The surface this antibody Fv came to cover is a patch of beta strands, adjoining loops and part of a helix on the transcriptional coactivator p15 (PC4) C-terminal domain-containing protein from Rhodobacterales.

Target sequence: MTHQPIHKIRLGLITATIWDNDGFYSVDLSRSYRDKDGNWQNTATFSQADLLNIAKCAERAEIWISRKTHAAQ

Starting design: VH: QVQLVQSGAEVKKPGSSVKVSCKASGGTFSRIGISWVRQAPGQGLEWMGRIIPINGSTNYAQKFQGRVTITADKSTSTAYMELSSLRSEDTAVYYCARRALINLGPPLLVIMDVWGQGTAVTVSS VL: DIQMTQSPSSLSASVGDRVTITCRASQSIDNYLSWYQQKPGKAPKLLIYAASNLQSGVPSRFSGSGSGTDFTLTITSLQPEDFATYYCQQTYDHTRTFGQGTKVEIK

Modelled complex:
Amino acid sequence: MTHQPIHKIRLGLITATIWDNDGFYSVDLSRSYRDKDGNWQNTATFSQADLLNIAKCAERAEIWISRKTHAAQ
Amino acid sequence: QVQLVQSGAEVKKPGSSVKVSCKASGGTFSRIGISWVRQAPGQGLEWMGRIIPINGSTNYAQKFQGRVTITADKSTSTAYMELSSLRSEDTAVYYCARRALINLGPPLLVIMDVWGQGTAVTVSS
Amino acid sequence: DIQMTQSPSSLSASVGDRVTITCRASQSIDNYLSWYQQKPGKAPKLLIYAASNLQSGVPSRFSGSGSGTDFTLTITSLQPEDFATYYCQQTYDHTRTFGQGTKVEIK
């Protein structure tokens, strides 16, 4: 178990963040944007333009986790 | 609702092995798995290892690495802990405990929320 | 391994007393700490997780506080059923180390 992400996958403004929860893997999917003050923020709300990048990030995350768990076998 | 029921007490000779079972009753195994903890007479709790049954992933405390094997049978909702090359110091009560996930943000928290009744193992000549 | 040190090792108290038990980690574990109660001949019972969150079914007289390396379990009005040994456990890494325990005896 780590208290930092064990891996990140980024496509455009979409990030898939992979966590190891003591052997149980979880994935956060987020979109980065700038707010009205110019500060970077994250959201779990996605536009139509983001959907293919979300799908690709999810697929790559699944592959990465699968390789990780098979290597540990 | 879910109860963990362990196998009965065992008396073993030094150098032998013991295999303790832990069966989920009134439900199914947690997808997050089972931990094993022991307690020698008059002593504190000692974490031994855990298994995640869906992929068979195990982690063991360094002290037990090479002597402990934790397995699971999903079809019977039963986990097993086998400790080999037994010594008198291995005399203890052995507990299984269910791992459960708490969503307090990343990383997610894993706790041990349901415990078995314990299995006494005595190692003597 | 992350070492967990409890204090005191034992204490005697009367029904109604406020009891405080401390736990110190050898490194920062943020709030990743659980507290357990164990009565003689019984399995441990989870009381508190993430330093301060009360497990379902646990009386409100139990509370936890702390973060980093120093943690406290408090019983605000000790009851006869609280006679037990209390353990902390770090839940920060996979080694899941327990403290050595604090035995609470009724005076």
């Amino acid at each position: 178990m780590t208290h930092q992400p064990i891996h990140k996958i980024r496509l455009g403004l979409i990030t898939a963040t992979i966590w190891d929860n003591d052997g149980f893997y979880s994935v956060d999917l987020s979109r980065s944007y700038r707010d009205k003050d110019g500060n970077w923020q994250n959201t779990a709300t996605f536009s139509q333009a983001d959907l293919l990048n979300i799908a690709k990030c999810a697929e790559r995350a699944e592959i990465w986790i699968s390789r990780k768990t098979h290597a540990a076998q | 609702q879910v109860q963990l029921v362990q196998s009965g007490a065992e008396v073993k000779k030094p150098g032998s092995s013991v295999k303790v079972s832990c069966k989920a009753s009134g439900g199914t195994f947690s997808r997050i798995g089972i931990s094993w903890v022991r307690q020698a007479p008059g002593q504190g709790l000692e974490w031994m290892g855990r298994i995640i049954p869906i992929n068979g992933s195990t982690n063991y405390a360094q002290k037990f690495q090479g002597r402990v094997t934790i397995t699971a049978d999903k079809s019977t909702s039963t986990a097993y802990m086998e400790l080999s090359s037994l010594r008198s110091e291995d005399t203890a009560v052995y507990y299984c405990a269910r791992r459960a996930l708490i969503n307090l943000g990343p990383p997610l928290l894993v706790i041990m929320d349901v415990w078995g009744q314990g299995t006494a193992v005595t190692v003597s000549s | 391994d992350i070492q967990m040190t409890q204090s005191p090792s034992s204490l005697s108290a009367s029904v109604g007393d406020r009891v405080t038990i401390t736990c110190r980690a050898s490194q920062s574990i943020d709030n990743y700490l659980s507290w357990y109660q164990q009565k003689p001949g019984k399995a441990p019972k989870l009381l508190i997780y993430a330093a301060s969150n009360l497990q379902s079914g646990v009386p409100s007289r139990f509370s936890g506080s702390g973060s980093g390396t120093d943690f406290t379990l408090t019983i605000t009005s000790l009851q006869p059923e609280d006679f037990a040994t209390y353990y902390c456990q770090q839940t920060y890494d996979h080694t899941r180390t327990f403290g050595q325990g604090t035995k609470v005896e009724i005076k």

Every structure here, and every verdict on whether an edit helped, hurt or made no difference, was computed rather than measured. Numbering is sequential along each chain. Binder residues carry VH or VL, and residues without a chain name belong to the target.

## Candidate 1: VH L108T

VH L108T, in CDR3, was predicted to impair binding. It replaced leucine with a smaller, more polar threonine. Neither this candidate nor the starting design could be placed reliably on the target, so no contact explained the drop.

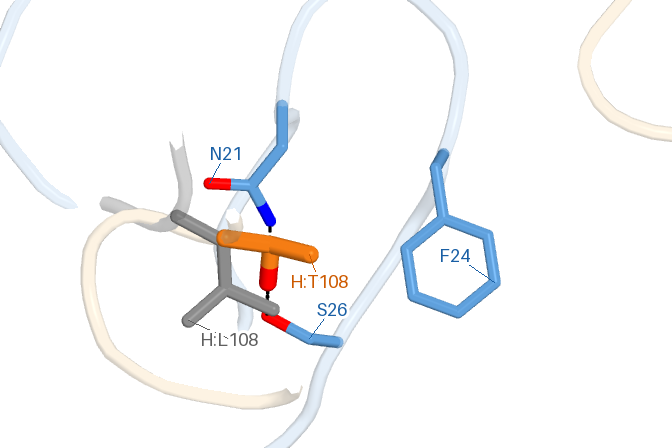
VH L108T, with the old side chain in gray, the new one in orange, and target N21, F24 and S26 in blue. Dashes in these pictures mark polar contacts in a single prediction; the text counts only contacts that most of the models share.

## Candidate 2: VH L108H

VH L108H ranked about level with the starting design and was not kept. Histidine's larger ring seemed better tolerated than threonine, though the binding geometry remained uncertain.

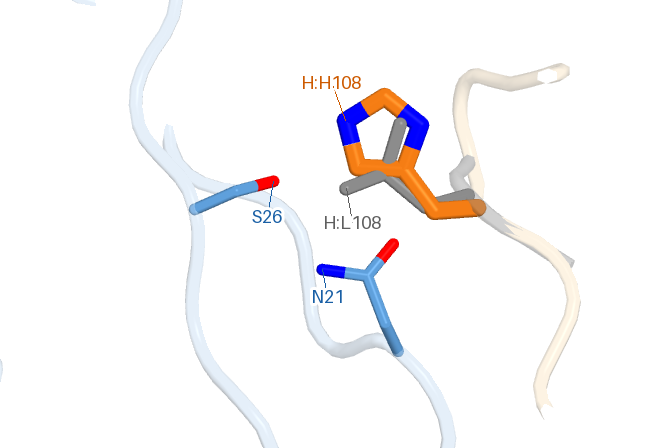
VH L108H beside target N21 and S26.

## Candidate 3: VH L101N

With VH L101N, also in CDR3, the Fv was expected to be a weaker binder than the start. A hydrophobic side chain became a polar amide, but there was no trustworthy complex to interpret.

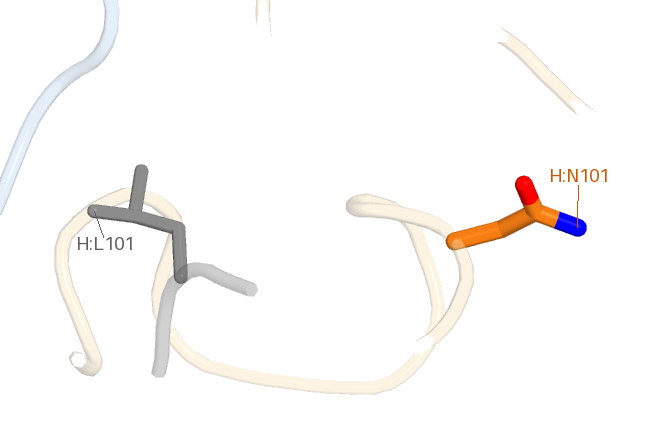
VH L101N, with the old binder overlaid on the new pose and no target residue near enough to draw.

## Candidate 4: VH P107V

VH P107V ranked lower than the start. Removing proline frees the backbone, which may have loosened CDR3, although the Fv's placement was again unresolved.

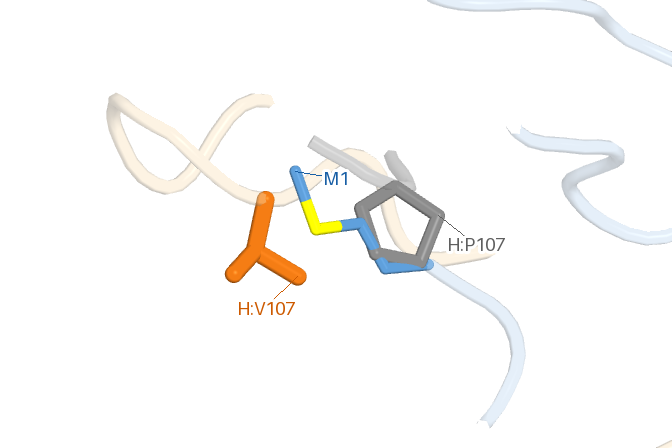
VH P107V near target M1, with the old binder overlaid on the new pose.

## Candidate 5: VH R50Y

VH R50Y, in CDR2, was inferior to the start by the score. It traded a positive charge for an aromatic ring, with no dependable contacts to show why that mattered.

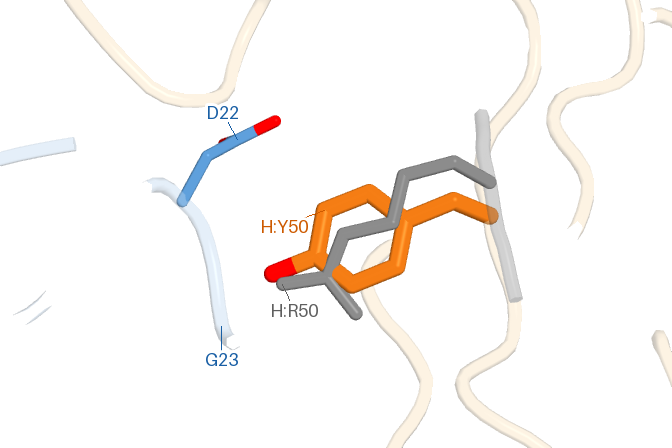
VH R50Y beside target D22 and G23.

## Candidate 6: VH R99P

VH R99P was predicted to bind worse, so the start remained the best design so far. Proline removes both a charge and a backbone NH from CDR3, and the uncertain structure could not distinguish those effects.

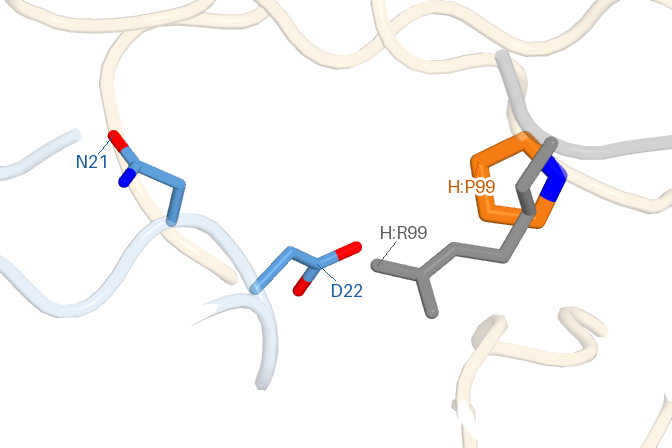
VH R99P beside target N21 and D22.

## Candidate 7: VH P106K

VH P106K was predicted to improve binding and was carried forward. The Fv now had a credible position on the target, with the new CDR3 lysine lying against W19 and forming a salt bridge with D28. Lysine plausibly suited this pair because its hydrocarbon stem can rest on an aromatic ring while its charged tip reaches a carboxylate.

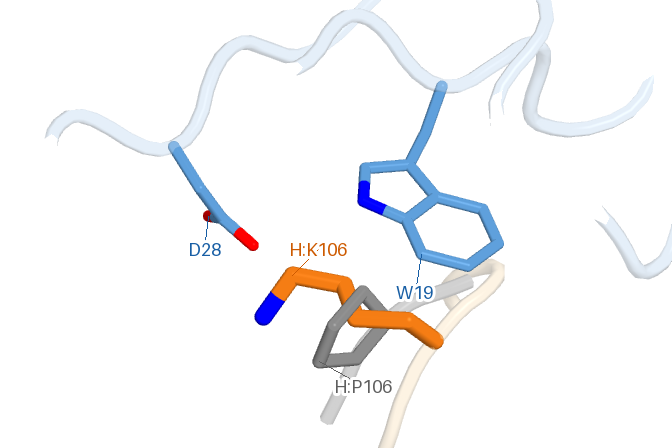
VH P106K beside target W19 and D28.

## Candidate 8: VH R50Y, P107V and L108A

Together, VH R50Y, VH P107V and VH L108A ranked far lower than candidate 7. Beforehand, VH R50 had held D22 through a salt bridge and a hydrogen bond to its backbone, VH P107 had nestled against M1, H3 and W19, and VH L108 had contacted N21. Afterwards the Fv had no reliable placement, and no single edit could be blamed.

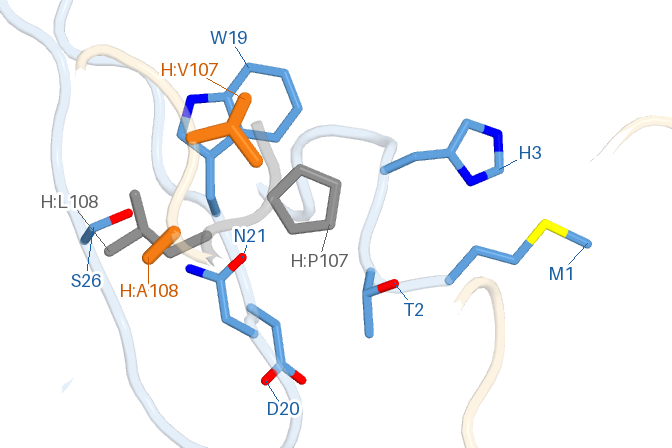
VH P107V and VH L108A among target residues including M1, H3, W19 and N21.

## Candidate 9: VH N55Y

VH N55Y, in CDR2, was superior to candidate 7 by the score and became the best design so far. Asparagine had offered only a backbone hydrogen bond to Q73. Tyrosine kept that bond, settled against F24, Y25 and T69, and hydrogen-bonded to the Y25 backbone. A broad ring with a polar tip appeared well matched to this aromatic patch beside the helix.

Elsewhere, VH I54 gained contact with F24, and VH V110 and VL R96 with D22, while VH R50 lost its bonds to D22.

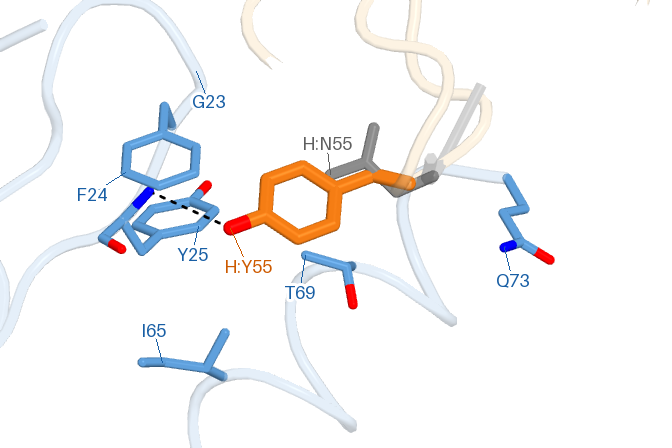
VH N55Y among target residues including F24, Y25, T69 and Q73.

## Candidate 10: VH L108A

VH L108A alone was predicted to bind worse than candidate 9. Alanine preserved both the contact with N21 and the backbone hydrogen bond to it, so the cost may have been indirect. VH Y55 let go of Y25 and VH I54 of F24, although VH R50 regained its bonds to D22.

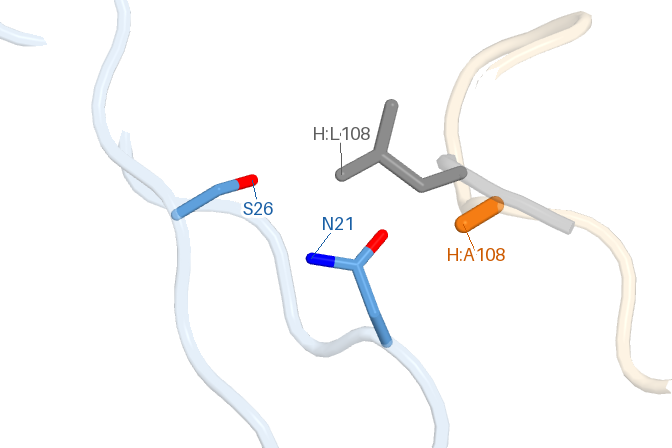
VH L108A beside target N21 and S26.

## Candidate 11: VH K106F

VH K106F ranked lower than candidate 9. Phenylalanine still touched W19 and D28 but could not form lysine's salt bridge. This suggested that covering the tryptophan was only part of the job, and that positive charge mattered too.

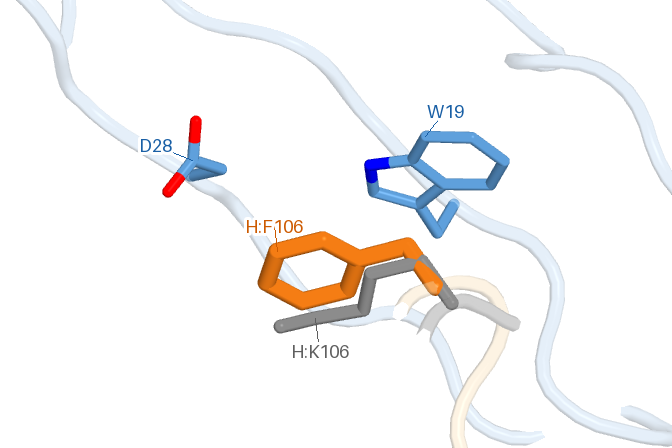
VH K106F beside target W19 and D28.

## Candidate 12: VH R99Y

VH R99Y was expected to give a weaker binder than candidate 9. Arginine had formed a salt bridge with D22 and a hydrogen bond to its backbone, whereas tyrosine leaned on F24. VH I32, VH I54 and VH Y55 all lost contact with F24, perhaps displaced by the new ring. Gains from VH R50 at D22 and VH I52 at F24 apparently did not compensate.

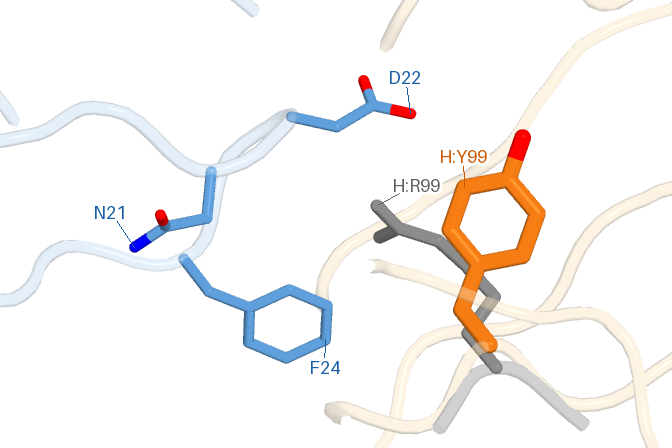
VH R99Y beside target N21, D22 and F24.

## Candidate 13: VH Y55N, VH R99D and VL Y92F

The combination of VH Y55N, VH R99D and VL Y92F was predicted to impair binding severely relative to candidate 9, and the complex became uncertain. It removed the ring on the aromatic patch and put a negative charge where arginine had paired with D22. It also took the hydroxyl from VL Y92, a CDR3 residue that had rested on target H3 and made a backbone hydrogen bond to it. The first two changes looked chemically costly, but their shares could not be separated.

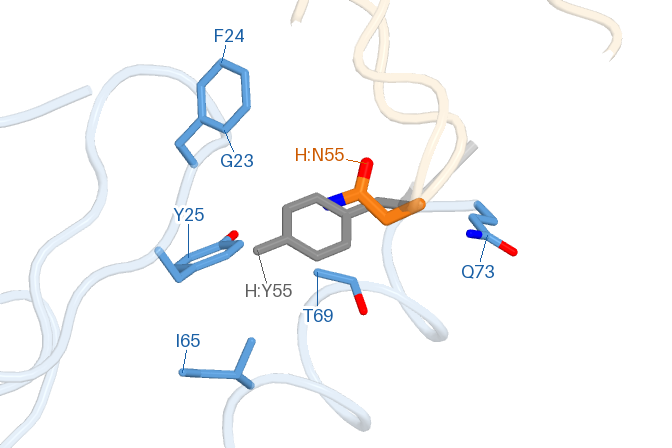
VH Y55N among target residues including F24, Y25, T69 and Q73.

## Candidate 14: VH G56L, K106R and L108K

VH G56L, VH K106R and VH L108K jointly ranked higher than candidate 9, and all three were kept. In CDR2, VH L56 just grazed Q73, where glycine had made no lasting contact. VH R106 retained the W19 contact and D28 salt bridge, while VH K108 retained the contact and backbone hydrogen bond with N21. These nearly unchanged contacts did not explain the gain or single out one edit.

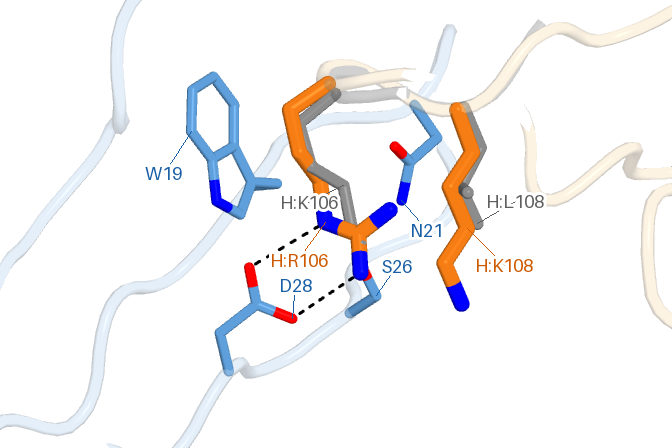
VH L108K and VH K106R beside target W19, N21, S26 and D28.

## Candidate 15: VH Y55D

VH Y55D was inferior to candidate 14 by the score. Aspartate kept none of tyrosine's contacts with F24, Y25, T69 and Q73, probably being too short and polar for the patch. VH V110 and VL R96 also lost their packing against D22, though VH R50 gained a salt bridge there.

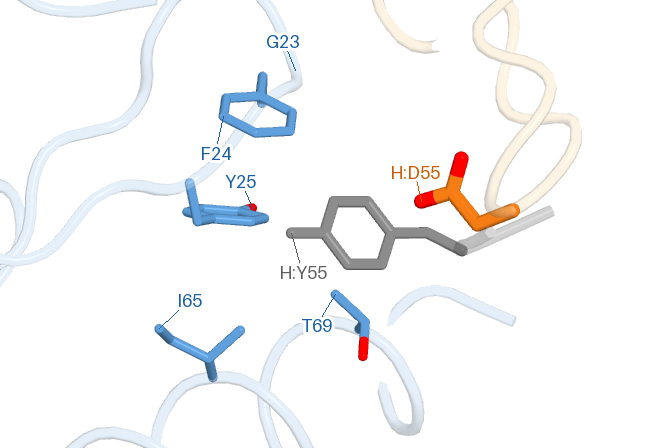
VH Y55D among target residues including F24, Y25 and T69.

## Candidate 16: VH R99N

VH R99N was predicted to bind far worse than candidate 14. Asparagine made no consistent target contact, forfeiting both of arginine's bonds to D22, and VH P107 slipped off M1. VH R50 picked up a hydrogen bond to the D22 backbone, but that seemed a poor substitute for a long, positive side chain at VH 99.

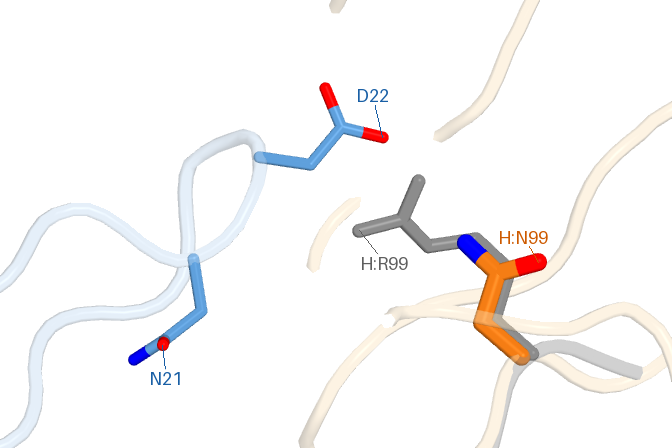
VH R99N beside target N21 and D22.

## Candidate 17: VH R99L, L101T and P107S

With VH R99L, VH L101T and VH P107S, the Fv was expected to be a much weaker binder than candidate 14. VH L99 touched F24 in place of bonding to D22, VH T101 kept F24 but lost N21, and VH S107 gave up M1, H3 and W19. VH I32, VH I54 and VH Y55 again left F24. The losses presumably outweighed gains such as a VH R50 salt bridge with D22, though no edit's effect was isolated.

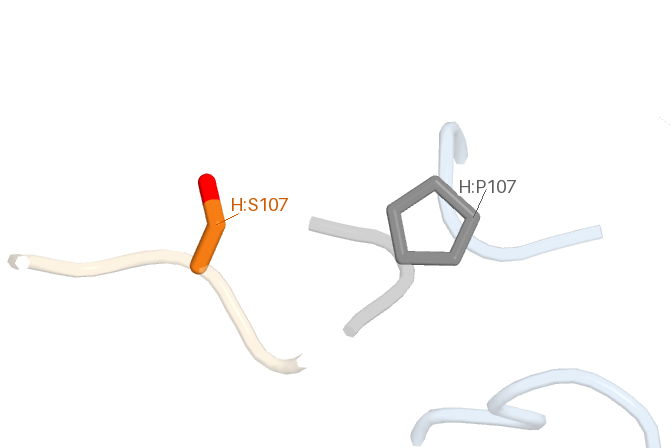
VH P107S, with the old binder overlaid on the new pose and no target residue near enough to draw.

## Candidate 18: VH L101R

VH L101R ranked far lower than candidate 14. Leucine had fitted against N21 and F24, but arginine kept only F24, and VH Y55 lost its hydrogen bond to the Y25 backbone. Since asparagine had also fared poorly here, the position seemed to favor a compact hydrophobic side chain.

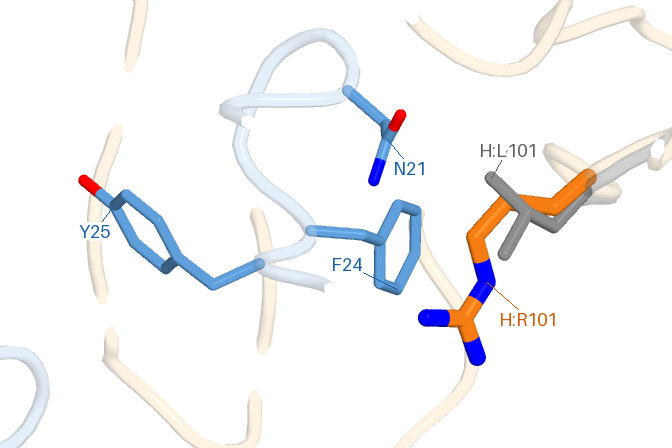
VH L101R beside target N21, F24 and Y25.

## The final design and what the target wants

Candidate 14 was the best overall and ranked far higher than the start, with a moderately confident predicted interface. It carried VH N55Y, VH G56L, VH P106R and VH L108K.

Final design: VH: QVQLVQSGAEVKKPGSSVKVSCKASGGTFSRIGISWVRQAPGQGLEWMGRIIPIYLSTNYAQKFQGRVTITADKSTSTAYMELSSLRSEDTAVYYCARRALINLGRPKLVIMDVWGQGTAVTVSS VL: DIQMTQSPSSLSASVGDRVTITCRASQSIDNYLSWYQQKPGKAPKLLIYAASNLQSGVPSRFSGSGSGTDFTLTITSLQPEDFATYYCQQTYDHTRTFGQGTKVEIK

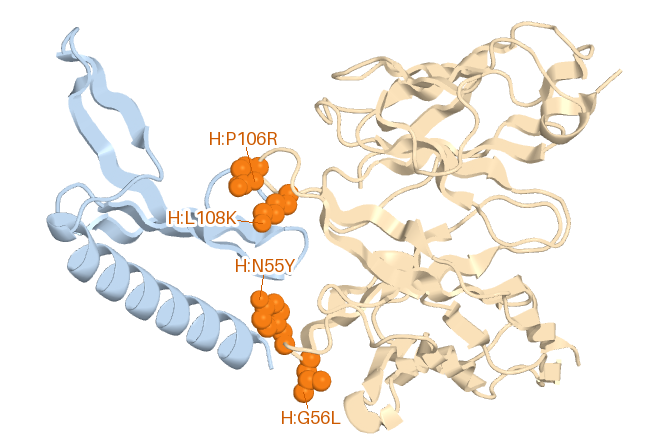
The final complex, with the target in pale blue, the binder in pale orange and side chains that differ from the start as orange spheres.

The predictions favored long, positive side chains at two acidic sites: arginine at VH 99 for D22, supported by VL R96, and lysine or arginine at VH 106 to lie along W19 and reach D28. They favored tyrosine at VH 55 across F24, Y25 and T69, with VH I32, VH I54 and VH L101 completing a hydrophobic cluster around F24. Proline at VH 107 covered M1, H3 and W19, with VL Y32 and VL Y92 also meeting target H3. VH 108 bonded to N21 through its backbone and accepted leucine, histidine or, alongside other edits, lysine.

The changes to avoid, by these predictions, were removing the charge at VH 99 or VH 106, placing a short polar residue at VH 55, making VH 101 polar or charged, replacing the VH 107 proline, and shrinking VH 108 to alanine or threonine.